# Fitting an antibody to a helix and strand of a DUF2129 protein

The surface covered by this antibody Fv is a helix, the loop that follows it and an adjoining strand of a DUF2129 domain-containing protein from Staphylococcaceae. Every structure and binding effect described here comes from computation, and none has been measured.

Target sequence: MLKDRIGIYIYFKHNKFIRQLKRHGHVVYVNTNKQYMLIYIDENELDDTLKRLSNLKYVTEVLVSEYKNIKLSYPKGTV

Starting binder: VH: QVQLVQSGAEVKKPGASVKVSCKASGYNYTSYAMNWVRQAPRQGLEWMGMIDPDPGETRYAQKFKDRVTMTRDTSTSTVYMELSSLRSEDTAVYYCARLARRKVRGEKDYWGQGTLVTVSS VL: DIVMTQTPLSLSVTPGQPASISCRSSESLEEEDYDPKLYWYLHKPGQPPQLLIYLVSNRYSGVPDRFSGSGSGTDFTLKISRVEAEDVGVYYCMQNKRDRLTFGGGTKVEIK

Predicted structure:
């Protein structure tokens, strides 16, 4: 039923890059104070996504989350 | 299972060229750069350069830039390293390696088995 | 390119005793916002190099906890708390600050 999904932490140099970074996956959480975000992507896209992110000058580090196959649920009217 | 399998040992005369292959399997080989590292007898490890198989971009160590060419064949997931104008000091074991990306924590390194190239007069 | 200088060139160690290997870079390996791209490898004859420590101090999977790395700036250290026979080989530091790798000259570790 649910597709295999994997979480990626993306650390970045400045909050002005958040909009550009959101395009890489489904955004779960953004921490503007610590300058990172958590996104989910399909597991089969992992290697290509890591390549793209690691080539961005404004990305400082990428960490693959230990949590996989997390069911996404959210109330109506939230992001 | 990630594997890097290199071509077999070679014996060459000075002035010749050698082309070593490295076939990748068990992962999407276009997602990682392939590095070439050698070790001559009584010498340390030496990085020669790398190729990003998509789009085929290369970066060579300054020492080798005039003699080395790295290429790939996307249909066979294979990268090649060619070293020209061989000298006896080029006698070494040559490795291909998929190294962890510099910004990604905890990735594994994978190394080929090595290819002995002997240059003798 | 960044020059990596290792000391000592060789160590002869009684089994069970500690060993310490120093690596110095010709320029700072500090990154603005994360760990220096500094790695330690062990190379045994007849085998490919094996990664021991990544990003200064992180043990690679399967590496015993007797191995530890530390350092900052231009000065980095690999320590082996108790040398065992399987630890024999040549140890290299390596940097990847600008996607142009350089290795230290190596430190040969032998059992006395």
């Amino acid at each position: 039923m649910l597709k295999d999904r994997i979480g990626i932490y993306i650390y970045f140099k400045h909050n002005k890059f958040i909009r550009q970074l959101k395009r890489h996956g489904h955004v779960v959480y953004v921490n503007t104070n610590k300058q990172y975000m958590l996104i989910y992507i399909d597991e089969n896209e992992l290697d290509d996504t890591l390549k793209r992110l690691s080539n961005l000058k404004y990305v400082t580090e990428v960490l693959v989350s230990e949590y996989k196959n997390i069911k996404l649920s959210y109330p109506k009217g939230t992001v | 299972q990630v594997q890097l399998v290199q071509s077999g040992a070679e014996v060459k005369k000075p002035g010749a060229s050698v082309k070593v292959s490295c076939k990748a399997s068990g992962y999407n080989y276009t997602s990682y750069a392939m590095n070439w590292v050698r070790q001559a007898p009584r010498q340390g490890l030496e990085w020669m350069g790398m190729i990003d198989p998509d789009p085929g971009e290369t970066r060579y160590a300054q020492k080798f830039k005039d003699r080395v060419t790295m290429t790939r064949d996307t249909s066979t997931s294979t990268v090649y390293m060619e070293l020209s104008s061989l000298r006896s000091e080029d006698t070494a074991v040559y490795y291909c390696a998929r190294l962890a990306r510099r910004k990604v924590r905890g990735e594994k390194d994978y190394w080929g088995q090595g290819t002995l190239v002997t240059v003798s007069s | 390119d960044i020059v990596m200088t290792q000391t000592p060139l060789s160590l002869s160690v009684t089994p069970g005793q500690p060993a310490s290997i120093s690596c110095r870079s010709s320029e700072s390996l500090e990154e603005e916002d994360y760990d220096p791209k500094l790695y330690w490898y062990l190379h045994k004859p007849g085998q490919p190099p094996q990664l021991l420590i990544y990003l200064v101090s992180n043990r690679y999977s399967g590496v015993p906890d007797r191995f530890s790395g530390s350092g900052s700036g231009t000065d980095f250290t690999l320590k082996i708390s108790r040398v065992e026979a399987e630890d024999v080989g040549v140890y290299y530091c390596m940097q990847n600050k600008r996607d142009r790798l350089t290795f230290g000259g190596g430190t040969k570790v032998e059992i006395k």

Numbering runs sequentially along each chain and follows no antibody scheme. Binder residues are marked VH or VL, and unmarked residues belong to the target. Each variant is compared with the parent sequence, the best design up to that point.

## The heavy-chain loops and the helix

VH Arg102, in CDR-H3, has no lasting contact with the target. What follows from changing VH arginine 102 to proline?

Result: The variant scores above the parent sequence, and the edit is carried forward. VH Pro102 rests against Ser54 and forms a backbone hydrogen bond with it, perhaps because its ring holds the loop in a suitable shape. The binder also shifts: VH Arg101 gains a salt bridge with Asp47, and VL Asp33 a backbone hydrogen bond with Lys57. Meanwhile VH Ser31 and VH Tyr32 loosen their hold on the helix, and VH Asp52 approaches the like charge of Asp47.

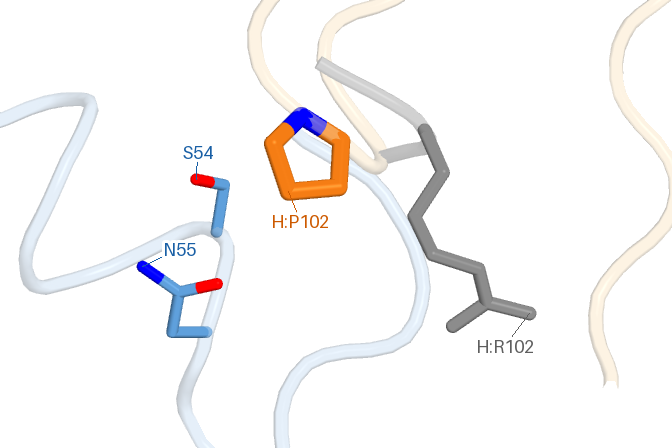
VH arginine 102 to proline beside Ser54 and Asn55, with the old side chain gray, the new one orange and target residues blue. Each close-up shows one of several predicted models, with close polar atoms joined by dashes; some don't hold up in repeat predictions, and the text doesn't count them.

VH Ala33 grazes Asp47 and Lys51, while VL Leu55 lies against Asn55. How does the binder fare with VH alanine 33 to lysine plus VL leucine 55 to threonine?

Result: It is predicted to bind more weakly. Neither new residue keeps a steady contact. Lost packing on Asn55 or a poor fit for the long lysine could be responsible.

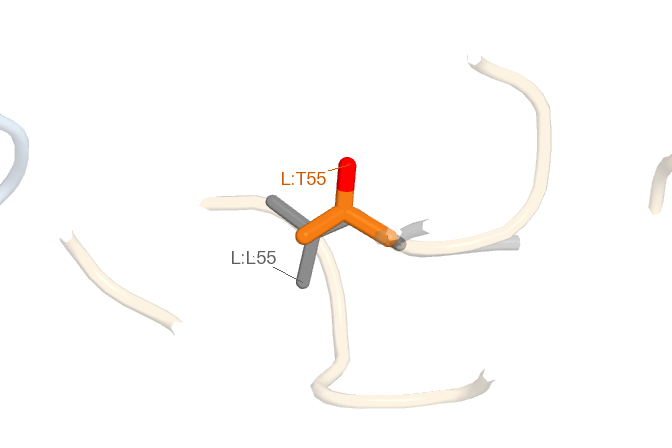
VL leucine 55 to threonine, with the old binder overlaid on the new pose and no target residue near enough to draw.

VH Ser31 now only brushes Glu43, Leu46 and Asp47. What does VH serine 31 to valine do?

Result: The variant scores about level with the parent sequence, which stays. Valine just reaches Asp47, and a small nonpolar group probably has little to gain on this acidic patch.

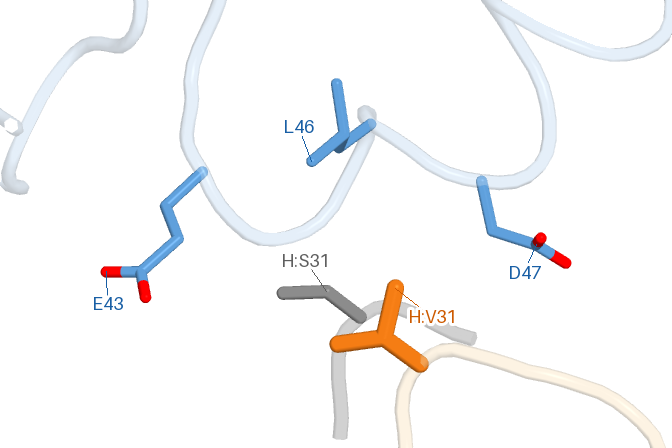
VH serine 31 to valine, near Glu43, Leu46 and Asp47.

## Across the target's loop, strand and helix

VL Asp35 lies against Lys57 and shares a backbone hydrogen bond with Asn55. What is the effect of VL aspartate 35 to phenylalanine?

Result: The predicted effect is strongly negative. Phenylalanine keeps both contacts, so they do not explain the drop. One possibility is that a negative charge near Lys57 matters even without a salt bridge.

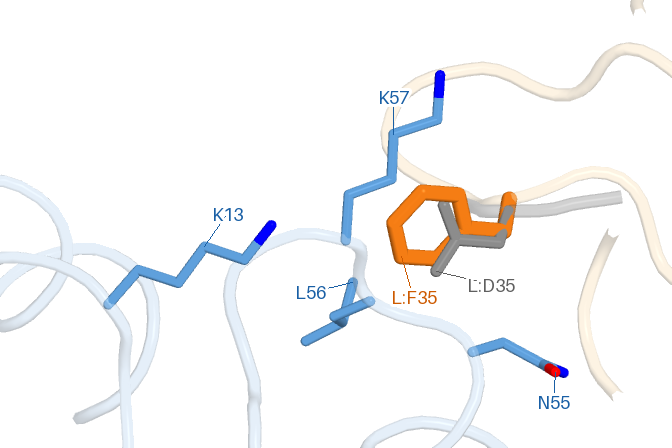
VL aspartate 35 to phenylalanine, with Lys13, Asn55, Leu56 and Lys57.

VH Arg105 forms a salt bridge with Glu61, packs against Glu61 and Leu63, and pairs its backbone with Val62. VH Pro102 sits on Ser54. What happens with VH proline 102 to serine and VH arginine 105 to proline together?

Result: The variant scores far below the parent sequence and cannot be placed reliably on the target. Proline lacks both arginine's charge and a backbone NH, so it may break the pairing with the strand, although the serine could contribute too.

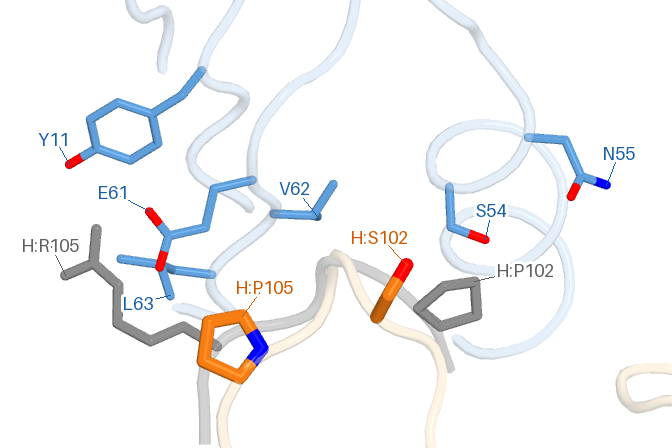
VH proline 102 to serine and VH arginine 105 to proline, with Ser54, Asn55, Glu61, Val62 and Leu63.

VL Asp99 forms a salt bridge with Lys51. What if VL aspartate 99 to asparagine accompanies the strand-facing edit, VH arginine 105 to proline?

Result: This pair is computed to be highly unfavorable, again with no dependable pose. Suspicion falls on the shared VH Pro105, though it is never tested alone.

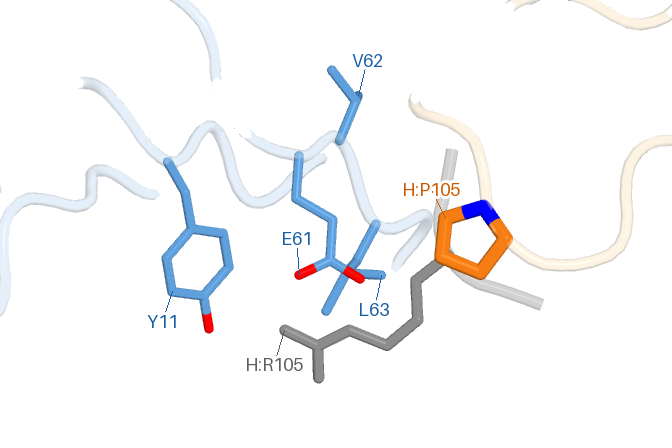
VH arginine 105 to proline, beside Tyr11, Glu61, Val62 and Leu63.

VH Asp52 sits near the like charges of Asp47 and Asp48, and VH Pro102 touches Ser54. How does VH aspartate 52 to lysine combine with VH proline 102 to arginine?

Result: The combination scores below the parent sequence. VH Lys52 makes a salt bridge with Asp48, while VH Arg102 keeps the backbone bond to Ser54 but loses the packing. Since proline alone outperforms arginine there, its removal probably outweighs anything the lysine adds.

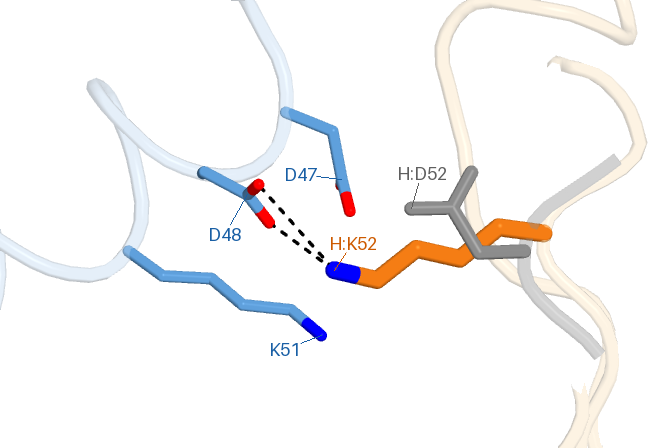
VH aspartate 52 to lysine, with Asp47, Asp48 and Lys51.

VH Ala33 makes only glancing contact with Asp47 and Lys51. What comes of VH alanine 33 to tyrosine?

Result: The variant is predicted to bind far more weakly, and its placement is uncertain. Together with the earlier lysine variant, this suggests there is little room for a large side chain here.

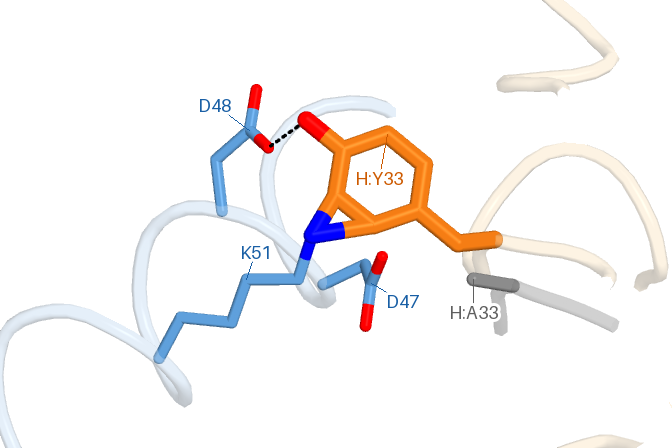
VH alanine 33 to tyrosine, near Asp47, Asp48 and Lys51.

VH Lys103 lies against Ser54 and Thr60, hydrogen-bonds to the backbones of Leu56 and Val59, and pairs its own backbone with Val62. VH Arg105 engages Glu61 through Leu63. What follows from VH lysine 103 to glutamate with VH arginine 105 to phenylalanine?

Result: The predicted effect is large and negative, and no trustworthy pose emerges. Glutamate's side chain cannot donate hydrogen bonds to backbone carbonyls, and phenylalanine cannot form a salt bridge. Either loss might suffice.

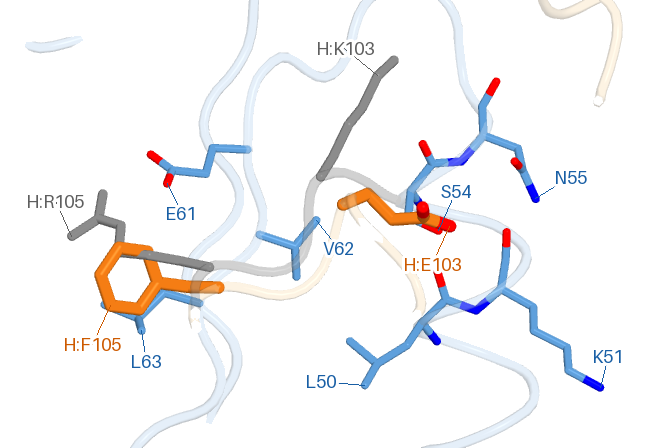
VH lysine 103 to glutamate and VH arginine 105 to phenylalanine, overlaid on the earlier pose beside Leu50, Ser54, Glu61, Val62 and Leu63.

## Around the far end of the helix

VL Tyr34 covers Asn55 and Leu56. What does VL tyrosine 34 to glycine do?

Result: Predicted binding is essentially unchanged, and tyrosine stays. Glycine makes no steady contact, and the binder shifts. VH Asn28 and VH Ser31 gain contacts at Asp47 and Asp48, while VH Arg101 loses its salt bridge and VL Asp33 its bond to Lys57. These changes may roughly cancel.

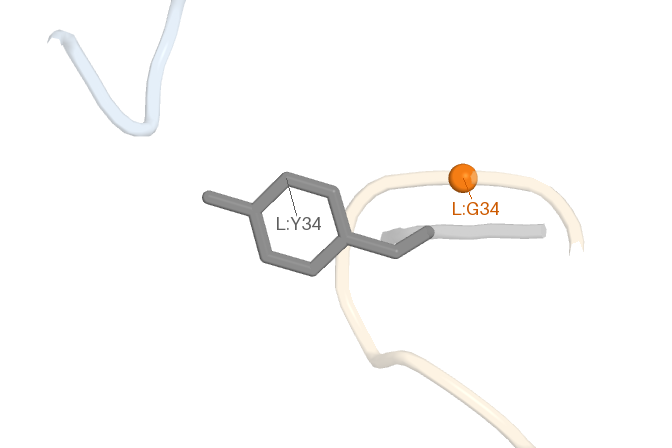
VL tyrosine 34 to glycine, with the old binder superposed on the new pose and no target residue within drawing range.

VH Pro102 rests on Ser54, and VL Tyr39 skims Asn55. How does VH proline 102 to alanine fare alongside VL tyrosine 39 to phenylalanine?

Result: The pair is computed to be unfavorable. Neither new residue holds the target, and the pose moves back toward the starting contacts, giving up the VH Arg101 salt bridge and the VL Asp33 bond. This fits the idea that proline sets the pose, though the VL edit may share the blame.

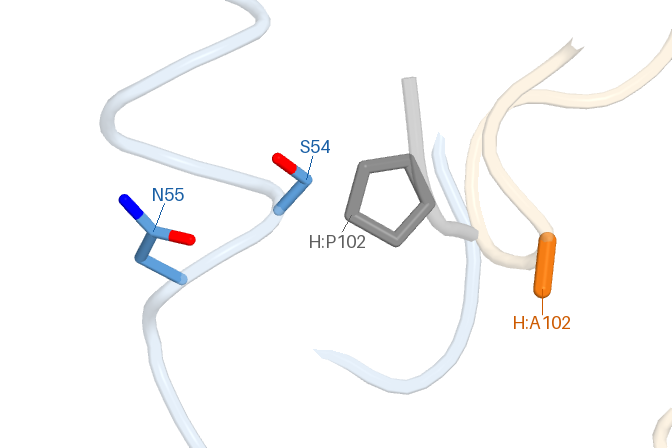
VH proline 102 to alanine, beside Ser54 and Asn55.

VL Lys37 leans on Asn55, and VL Asp99 pairs with Lys51. What happens with VL lysine 37 to glutamine and VL aspartate 99 to asparagine?

Result: The predicted effect is neutral, and neither edit is kept. Glutamine hydrogen-bonds to Asn55, while asparagine barely reaches Lys51. The salt bridge seems dispensable or compensated, which further implicates VH Pro105 in the earlier pairing.

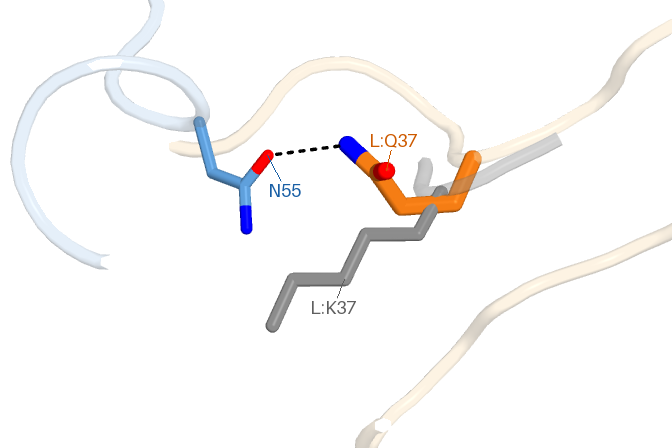
VL lysine 37 to glutamine, next to Asn55.

VH Val104 sits against Leu50. What is the effect of VH valine 104 to methionine?

Result: The variant is predicted to bind more weakly. Methionine touches Ser54 and Val62 as well as Leu50, but VH Arg101 loses its salt bridge with Asp47. The longer side chain may gain its contacts by disturbing the loop's fit.

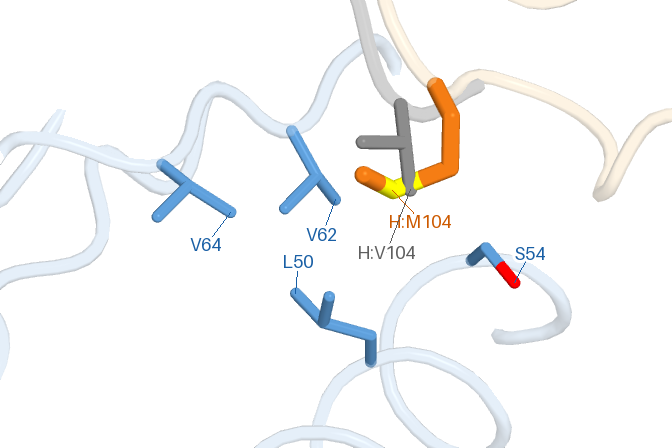
VH valine 104 to methionine, among Leu50, Ser54, Val62 and Val64.

## The rim and the start of the helix

VH Lys108 has no consistent partner on the target. What comes of VH lysine 108 to arginine?

Result: The two designs score alike, so the parent sequence stands. Arginine preserves the charge and likewise finds no partner. VH Asp52 is no longer close to Asp47, with no evident benefit.

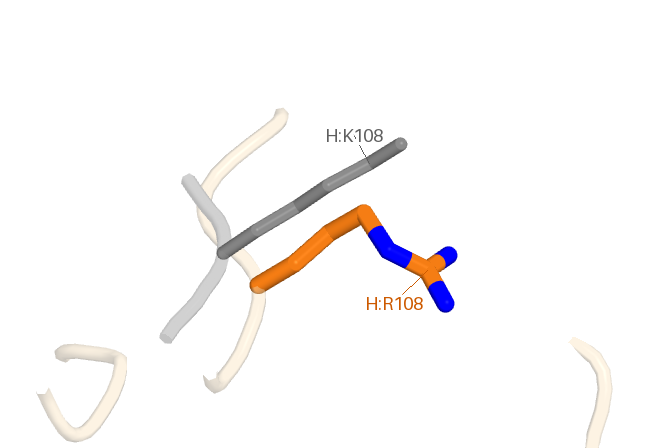
VH lysine 108 to arginine, with no target residue close enough to show.

VH Tyr32 lightly touches Asp47. How does VH tyrosine 32 to arginine fare?

Result: The edit is computed to be favorable and joins the parent sequence. Arginine also only grazes Asp47, so direct contact explains little, and longer-range attraction to the acidic patch is a plausible cause. VH Asp52 no longer crowds Asp47, but that also occurs in variants that gain nothing.

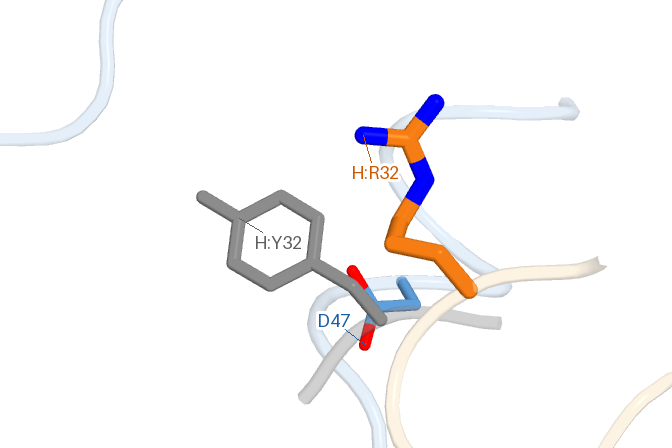
VH tyrosine 32 to arginine, near Asp47.

VH Asp54 has no stable contact, and VL Lys37 lies on Asn55. What follows from VH aspartate 54 to asparagine plus VL lysine 37 to glutamine?

Result: Predicted binding hardly moves, and the edits are left behind. Asparagine stays out of steady contact, and glutamine again trades packing on Asn55 for a hydrogen bond, apparently an even exchange.

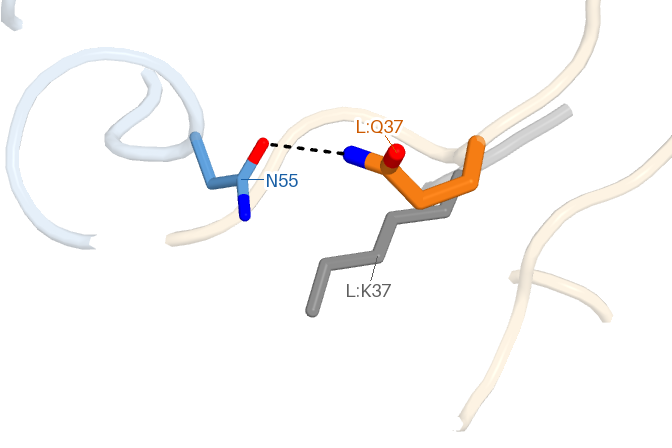
VL lysine 37 to glutamine, shown with Asn55.

VH Ser31 brushes Asp47, while VH Asp52 now has no steady contact. What happens with VH serine 31 to arginine and VH aspartate 52 to lysine?

Result: The variant is predicted to bind more tightly, and both edits are kept. VH Arg31 hydrogen-bonds to the backbone of Asn44 and packs against Asn44 and Asp47. VH Lys52 just reaches Asp48, and VH Arg101 adds packing on Asp47. More positive charge probably suits this acidic patch, although neither edit can be credited alone.

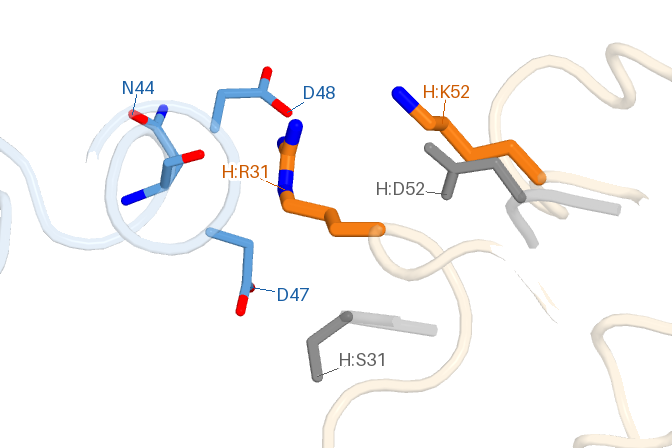
VH serine 31 to arginine and VH aspartate 52 to lysine, with Asn44, Asp47 and Asp48.

## What the target wants from a binder

That last variant is the best overall, carrying VH Arg31, VH Arg32, VH Lys52 and VH Pro102. It scores far above the starting design, and its interface is predicted with moderate confidence.

Final binder: VH: QVQLVQSGAEVKKPGASVKVSCKASGYNYTRRAMNWVRQAPRQGLEWMGMIKPDPGETRYAQKFKDRVTMTRDTSTSTVYMELSSLRSEDTAVYYCARLARPKVRGEKDYWGQGTLVTVSS VL: DIVMTQTPLSLSVTPGQPASISCRSSESLEEEDYDPKLYWYLHKPGQPPQLLIYLVSNRYSGVPDRFSGSGSGTDFTLKISRVEAEDVGVYYCMQNKRDRLTFGGGTKVEIK

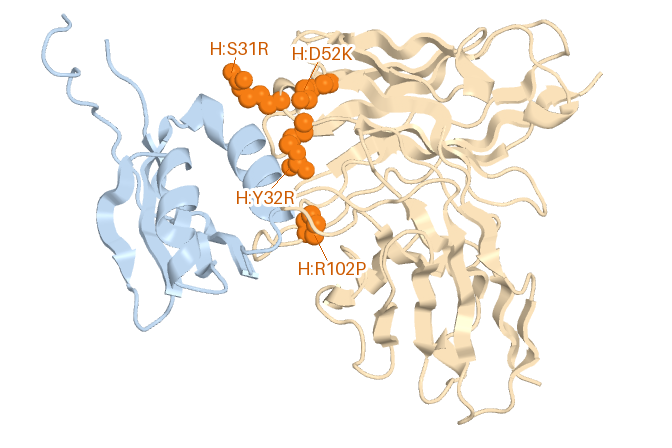
The whole final complex, with the target pale blue, the binder pale orange and side chains that differ from the start as orange spheres.

The predictions favor an interface carried by CDR-H3. VH Arg101 pairs with Asp47, VH Lys103 bonds to the backbone of the target's loop, and VH Arg105 pairs with Glu61, the latter two also joining backbones with Val62. Between them, a rigid proline is preferred at VH 102, and a compact valine at VH 104 against Leu50.

Around this core, the predictions favor positive side chains at VH 31, 32 and 52, facing Asp47 and Asp48, with VH 31 and 52 supported only as a pair. They also favor keeping the small VH Ala33 and the acidic VL Asp35 beside Lys57, whereas VL 34, 37 and 99 appear more tolerant.

They argue against bulk at VH 33 or 104, phenylalanine at VL 35, and combinations that remove the basic residues at VH 103 or 105, particularly with proline in the strand pairing. Extra contacts alone do not ensure tighter predicted binding.